Biochemist: The target is a bacterial diamine N-acetyltransferase: MTILETERLTLRKLSVDDAPFMLDLLNQPSFIQFIGDRGVRTLDDARDFIAKRYIPAYERLGFGIYLTSLKEDQTPIGICGLVKRDGLDDVDVGYAYLPKYWSKGYASESVSAVLAYARDELGIHRILGITTPDNTGSIRVLEKAGLKFERMVTLPGEEADLKLFAMDV

The starting nanobody, numbered sequentially along its chain, is: EVQLQASGGGLVQPGGSLRLSCAASGITFRNYFFSWYRQAPGKQREVVATILSNGRTIYQDSVEGRFTISRDMAKNTVYLQMNSLKPEDTAVYFCNAGGDGIFSKDYWGQGTQVTVSS

Folding the sequences together gives this model.
Amino acid sequence: MTILETERLTLRKLSVDDAPFMLDLLNQPSFIQFIGDRGVRTLDDARDFIAKRYIPAYERLGFGIYLTSLKEDQTPIGICGLVKRDGLDDVDVGYAYLPKYWSKGYASESVSAVLAYARDELGIHRILGITTPDNTGSIRVLEKAGLKFERMVTLPGEEADLKLFAMDV
Amino acid sequence: EVQLQASGGGLVQPGGSLRLSCAASGITFRNYFFSWYRQAPGKQREVVATILSNGRTIYQDSVEGRFTISRDMAKNTVYLQMNSLKPEDTAVYFCNAGGDGIFSKDYWGQGTQVTVSS
């Protein structure tokens, strides 16, 4: 079920049938570097991961992380959406794309659409973004979408500081 | 400081019952799913039961109908009621908590031993 569309992308809720794509994404070296290793190694692990972490959020919160696919052929290329996490007062936007789809403007396109969706459909008027200080690609995506750096933050249970960006929408 | 403290293990005869508890602190409890895992000697750790952040439950086939996972939101505690215990349920049981989405890490409690023997 499509949540929103952009010029080139569709965003929809994940289902357990997306496990092959998620297994590939979660094991990308870049994903592990910037987001972390989730220990997902098999299709069953990926189905379990989706069922436990993504699907319940849609019902409980009314939002979550969505599968991003190319509109023209429905090829899945990444994920993008909203997260409500401990340690932050407001929701944050998150995304991850397969490396072969980087530098094509897809992340900026989906992030901007998610921000507009949050404002217009969810009534959310302040949105955060967090990233490691060395993730220059993520910083550019957040800044291009209109988020501005506010402060460093350390999340509960973490030792590393992250850059926190924010936008009033 | 996130902490998961598991308790309630023990020695029980086949057909008996035990109730495991996992008290959570340092997290916003309602935002997490919780699982009980078990690990028998020489075997890989396996998930036994999960209660999702929306309250839905998932069980391993071998325990469905015998085990019940539940939570008490006021006490920030997850329970595993284990009935009709069998020798093959003998294992160390671990409590696990995971956050929503791709960006949250898991937390693990220390194990509590369950031994089912005649």

Structural biologist: Every structure and outcome here is computed, and no binding was measured.

Biochemist: Is predicted binding lost with N54Y/I102V?

Structural biologist: Yes, it declines sharply, with no reliable pose. Our N54, in CDR2, hydrogen-bonded to target E59, while our I102, in CDR3, lay against target L26, F31, Y54 and I79. Valine may underfill that hydrophobic patch, but either swap could be responsible. The start remains the running best.

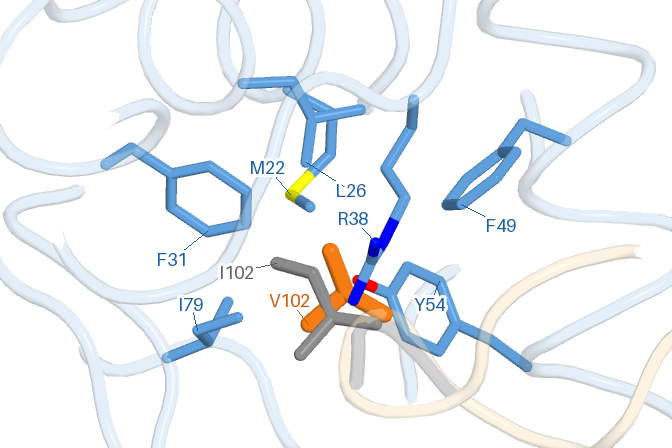
I102V near target L26, F31 and Y54, with the old side chain gray, the new orange and target residues blue. Dashes in these pictures mark polar contacts in a single prediction; only those that persist from model to model count as bonds in the text.

Biochemist: Does R30G/F103I leave modelled binding unchanged?

Structural biologist: No, it goes up. In CDR1, our R30 only grazed target R60; glycine removes a possible charge repulsion and hydrogen-bonds to it through the backbone. Our I103 keeps a backbone bond to target R38 but gives up phenylalanine's packing on target I35, V83, R85 and G94. The credit can't be divided, and both swaps enter the running best.

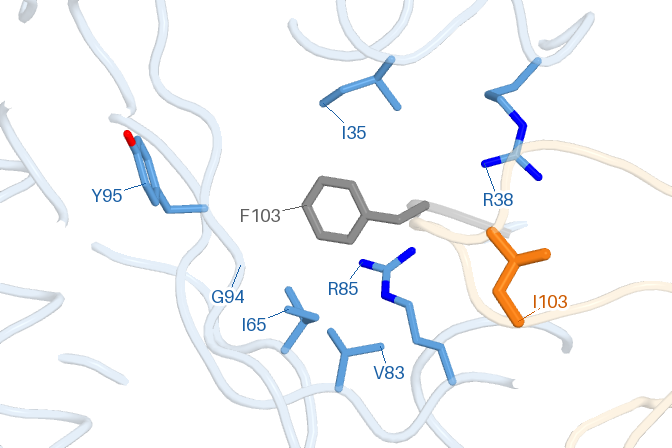
F103I near target I35, R38, V83 and R85.

Biochemist: Does T50S/G101N strengthen predicted binding?

Structural biologist: No, it gets weaker. Our residue 50 trades packing on target K52 for a hydrogen bond. Our N101 reaches target V83 and R85 but loses glycine's backbone bonds to target R38 and R53, which may need glycine's flexibility.

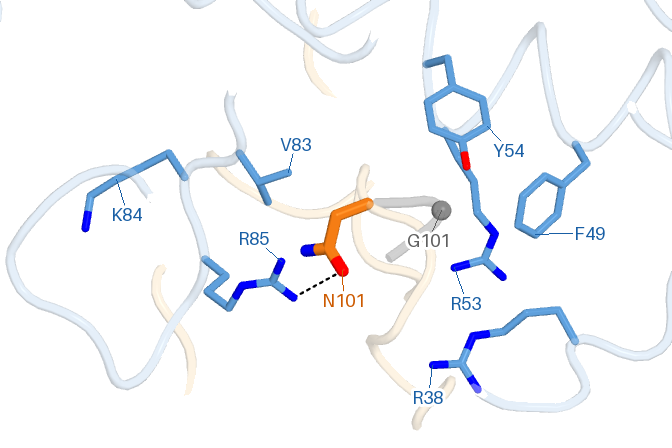
G101N near target R38, R53, V83 and R85.

Biochemist: How would N31Q/Y32H/L52Q change the modelled interaction?

Structural biologist: It would weaken it greatly, leaving the placement uncertain. Our N31 hydrogen-bonded to target R60 and D86, and our Y32 to that same aspartate. Our L52 packed on target K52 and P56, a surface that probably suits leucine better than polar glutamine.

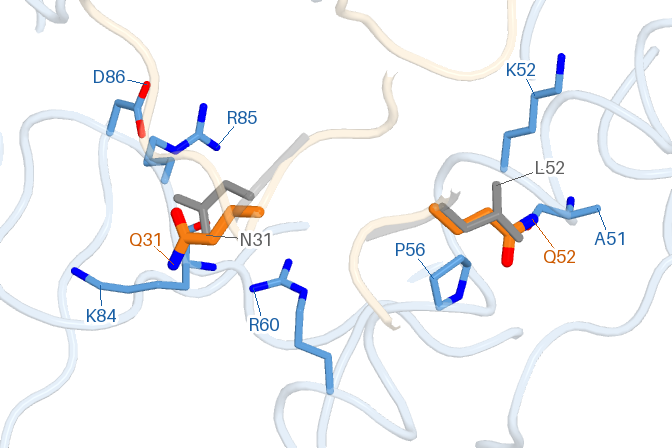
L52Q and N31Q, overlaid on the earlier pose, near target K52, P56, R60 and D86.

Biochemist: Would you expect I27R/Y107T to destabilise the complex?

Structural biologist: Yes, severely; no dependable pose emerges. Our I27 only brushed target D86, and our Y107 target P156 and G157, so the contacts don't explain it. Perhaps these residues support the nanobody's own loops.

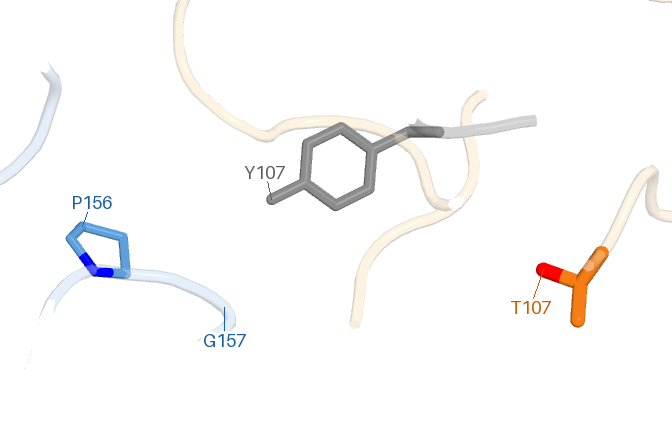
Y107T, overlaid on the earlier pose, near target P156 and G157.

Biochemist: Y32F/F33L/S53R: keep or toss, on predicted binding?

Structural biologist: Toss; it worsens greatly, and the docking is unresolved. Phenylalanine at our 32 lacks the hydroxyl for bonding to target D86. Leucine at our 33 removes the ring that lay on target K52 and R53. Arginine replaces our serine that bonded to target R60, potentially bringing like charges together.

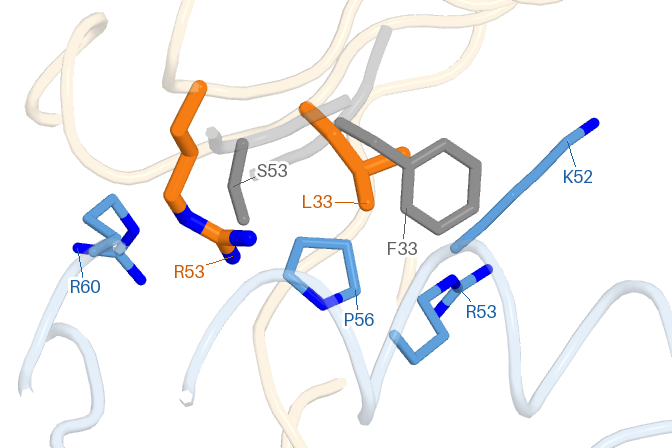
F33L and S53R near target K52, R53 and R60.

Biochemist: Is binding expected to be lost with I27L/S35R?

Structural biologist: Yes, it falls steeply, without a credible pose. Both old residues were marginal, our I27 beside target D86 and our S35 beside target K52. A long, positive arginine might crowd or repel that lysine.

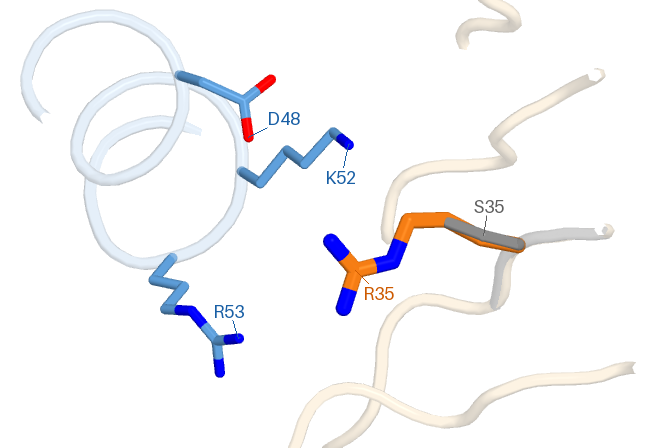
S35R, overlaid on the earlier pose, near target D48, K52 and R53.

Biochemist: Does F33W/L52I leave predicted binding unchanged?

Structural biologist: No, it goes far down, and no pose is trustworthy. Our F33 and L52 both packed on target K52, while also touching target R53 and P56 respectively. Both replacements are hydrophobic, so a larger ring or earlier branching may simply fit badly.

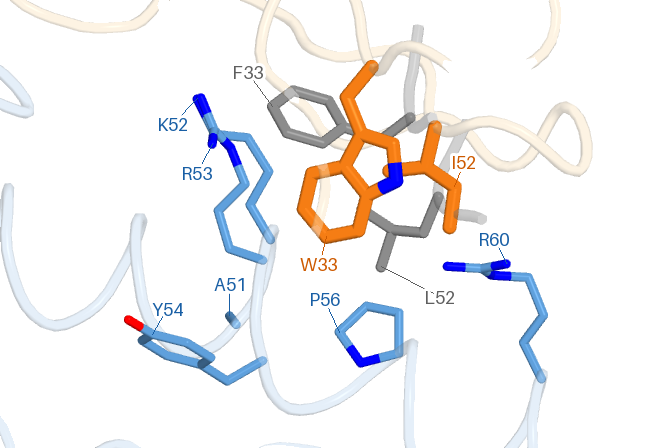
F33W and L52I near target K52, R53 and P56.

Biochemist: Does I27N/L52Y/D100M strengthen modelled binding?

Structural biologist: No, it gets much weaker, with no settled placement. Tyrosine may be too bulky where our L52 met target K52 and P56. Our I27 and D100 made only glancing contacts, though methionine removes a negative charge near target R38 and R53.

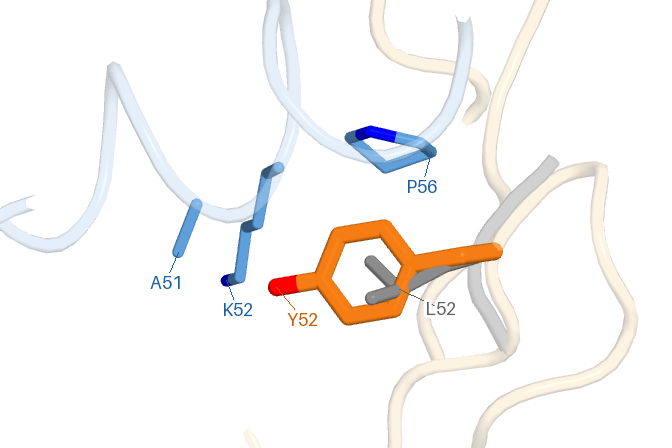
L52Y, overlaid on the earlier pose, near target A51, K52 and P56.

Biochemist: How would N31R/S53W/D100Q change the predicted interaction?

Structural biologist: It would weaken it drastically, leaving no convincing pose. Our N31 and S53 both hydrogen-bonded to target R60, where arginine could repel and tryptophan could crowd. Neutralising our D100 may further reduce attraction to this basic surface.

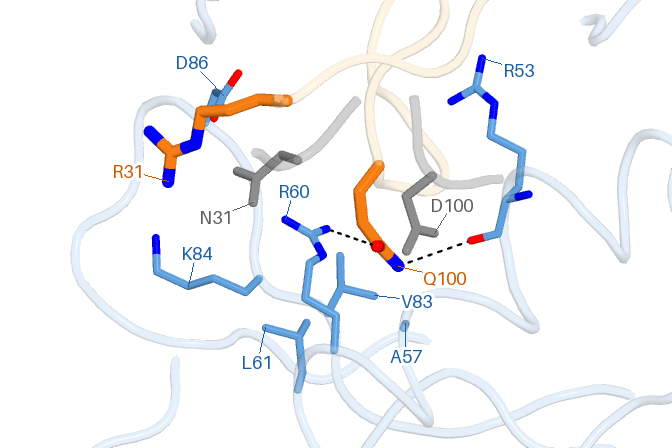
D100Q and N31R near target R53, R60 and D86.

Biochemist: Would you expect N54H/G99A/D100E to destabilise the complex?

Structural biologist: Yes, it is likely much less stable. Our H54 still packs on target P56 but loses the hydrogen bond to target E59. Our A99 retains the backbone bond to target R53, and our E100 gains packing and a salt bridge to target R60. Those contacts hardly explain so large a drop.

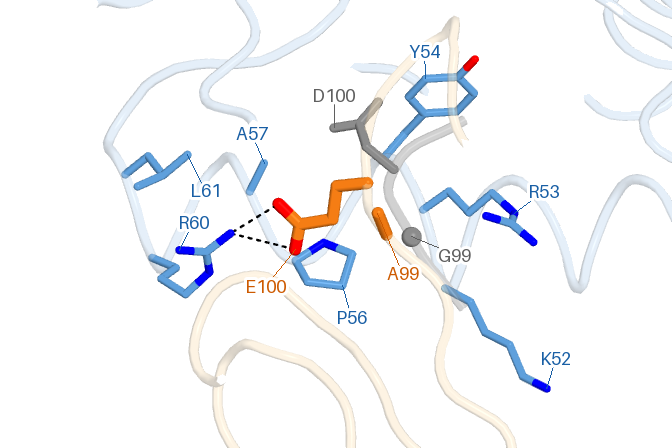
D100E and G99A near target R53, A57 and R60.

Biochemist: D100F/G101D/Y107H: keep or toss, on modelled binding?

Structural biologist: Toss; it worsens sharply. Our F100 packs along the target from R53 to L61, and our D101 forms a salt bridge with target R85. But residue 101 loses its backbone bond to target R53, our H107 has no steady contact, and our L52 and S53 release target P56 and R60. The new ring may displace CDR2.

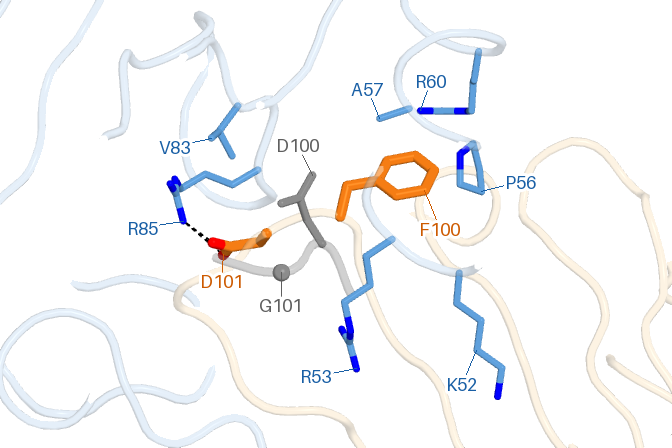
D100F and G101D near target R53, P56, R60 and R85.

Biochemist: Is predicted binding lost with G30S/D100P/K105R?

Structural biologist: Yes, it declines heavily, and the pose is undetermined. Our G30 made a backbone bond to target R60, while our D100 and K105 touched the target only lightly. Losing glycine and adding proline could restrict both loops' shapes.

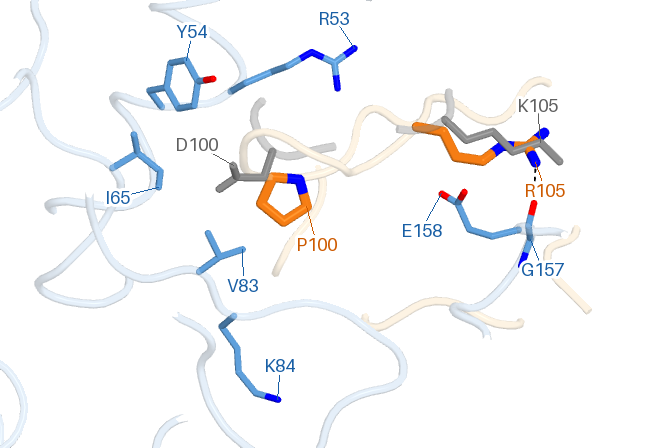
D100P and K105R near target R53, Y54, G157 and E158.

Biochemist: Does N31S/I102L/I103L leave modelled binding unchanged?

Structural biologist: No, it goes up. Our L102 keeps target I65, adds packing on target F31 and I35, and makes a backbone bond to target R38. Our L103 exchanges its own R38 bond for packing on target I35 and I130. Our D100 gains a salt bridge to target R85, and our S104 a hydrogen bond to it.

Meanwhile, our S31 gives up the bonds to target R60 and D86, and our R56 loses its salt bridge to target E59. Better CDR3 seating plausibly outweighs that, though no swap is isolated. All three join the running best.

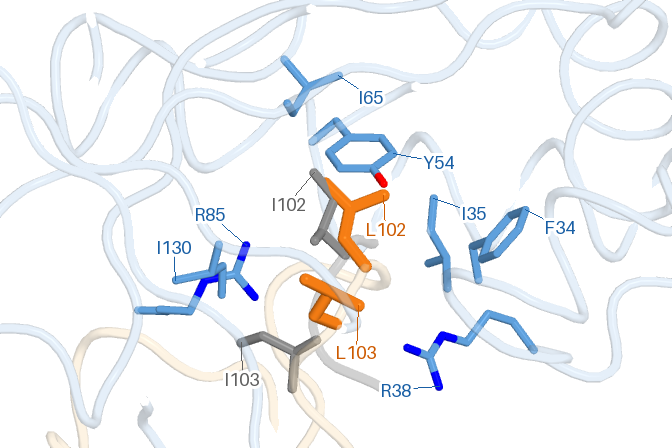
I102L and I103L near target I35, R38, I65 and I130.

Biochemist: Does G30S/L102I/L103Y strengthen predicted binding?

Structural biologist: No, it gets far weaker. Our residue 30 skims target R60 either way. Our I102 loses target F31 and I65, while our Y103 adds packing on target R85. Our D100 abandons that arginine for target R60 and loses target Y54 and V83, suggesting a shifted loop.

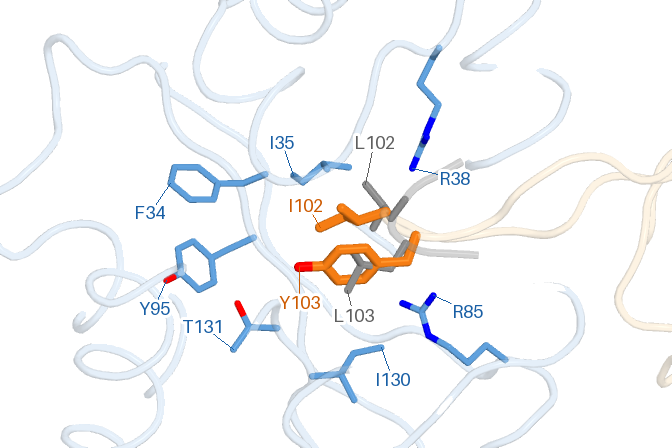
L103Y and L102I near target I35, R38, R85 and I130.

Biochemist: How would L102I/L103Y alone change the modelled interaction?

Structural biologist: It would weaken it. Our Y103 also reaches target L155, but our residue 102 again loses target F31 and I65, and our D100 switches partners as before. The drop is smaller than with G30S included, which suggests glycine at our 30 matters, perhaps for loop shape.

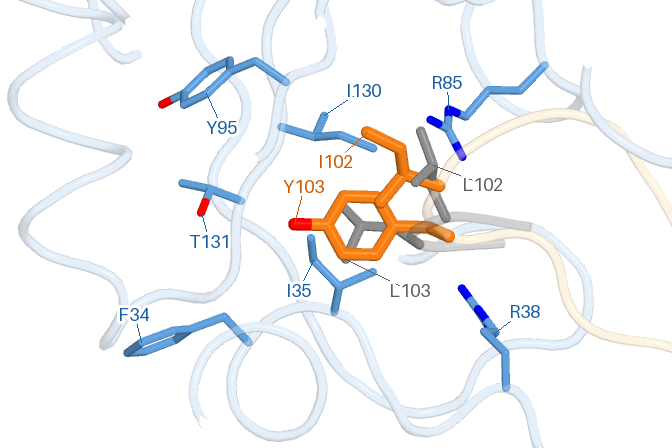
L103Y and L102I near target F34, I35, R85 and I130.

Biochemist: Which design comes out best overall?

Structural biologist: The one carrying R30G/N31S/I102L/F103L relative to the start. Its predicted binding is far better, with a confidently modelled interface: EVQLQASGGGLVQPGGSLRLSCAASGITFGSYFFSWYRQAPGKQREVVATILSNGRTIYQDSVEGRFTISRDMAKNTVYLQMNSLKPEDTAVYFCNAGGDGLLSKDYWGQGTQVTVSS

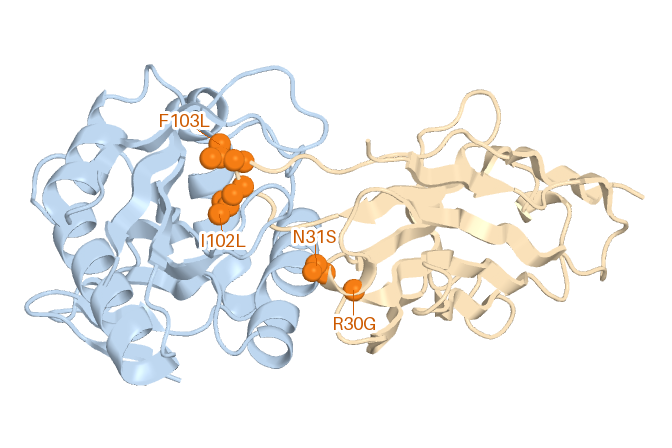
The final complex, target pale blue and binder pale orange, with side chains that differ from the start as orange spheres.

Biochemist: What does this target want from a binder?

Structural biologist: The predictions favor leucines at our 102 and 103 against the target's hydrophobic F31, I35, I65 and I130. Beside them, our G99 and G101 offer backbone bonds to target R53 and R38. Acidic side chains suit the arginines, with our D100 pairing with target R85 and our D106 with target R53.

Elsewhere, they favor retaining our F33 and L52 to pack around target K52, and our hydrogen-bonding side chains: T28 and Y32 for target D86, S53 for target R60, and N54 for target E59. Glycine is preferred at our 30.

They disfavor added positive charge near the target's basic residues, extra bulk at our 33, 52 and 53, and replacing our G101 or D100, although those lessons come from combined swaps. Extra contacts alone don't ensure better predicted binding, especially when existing ones are displaced.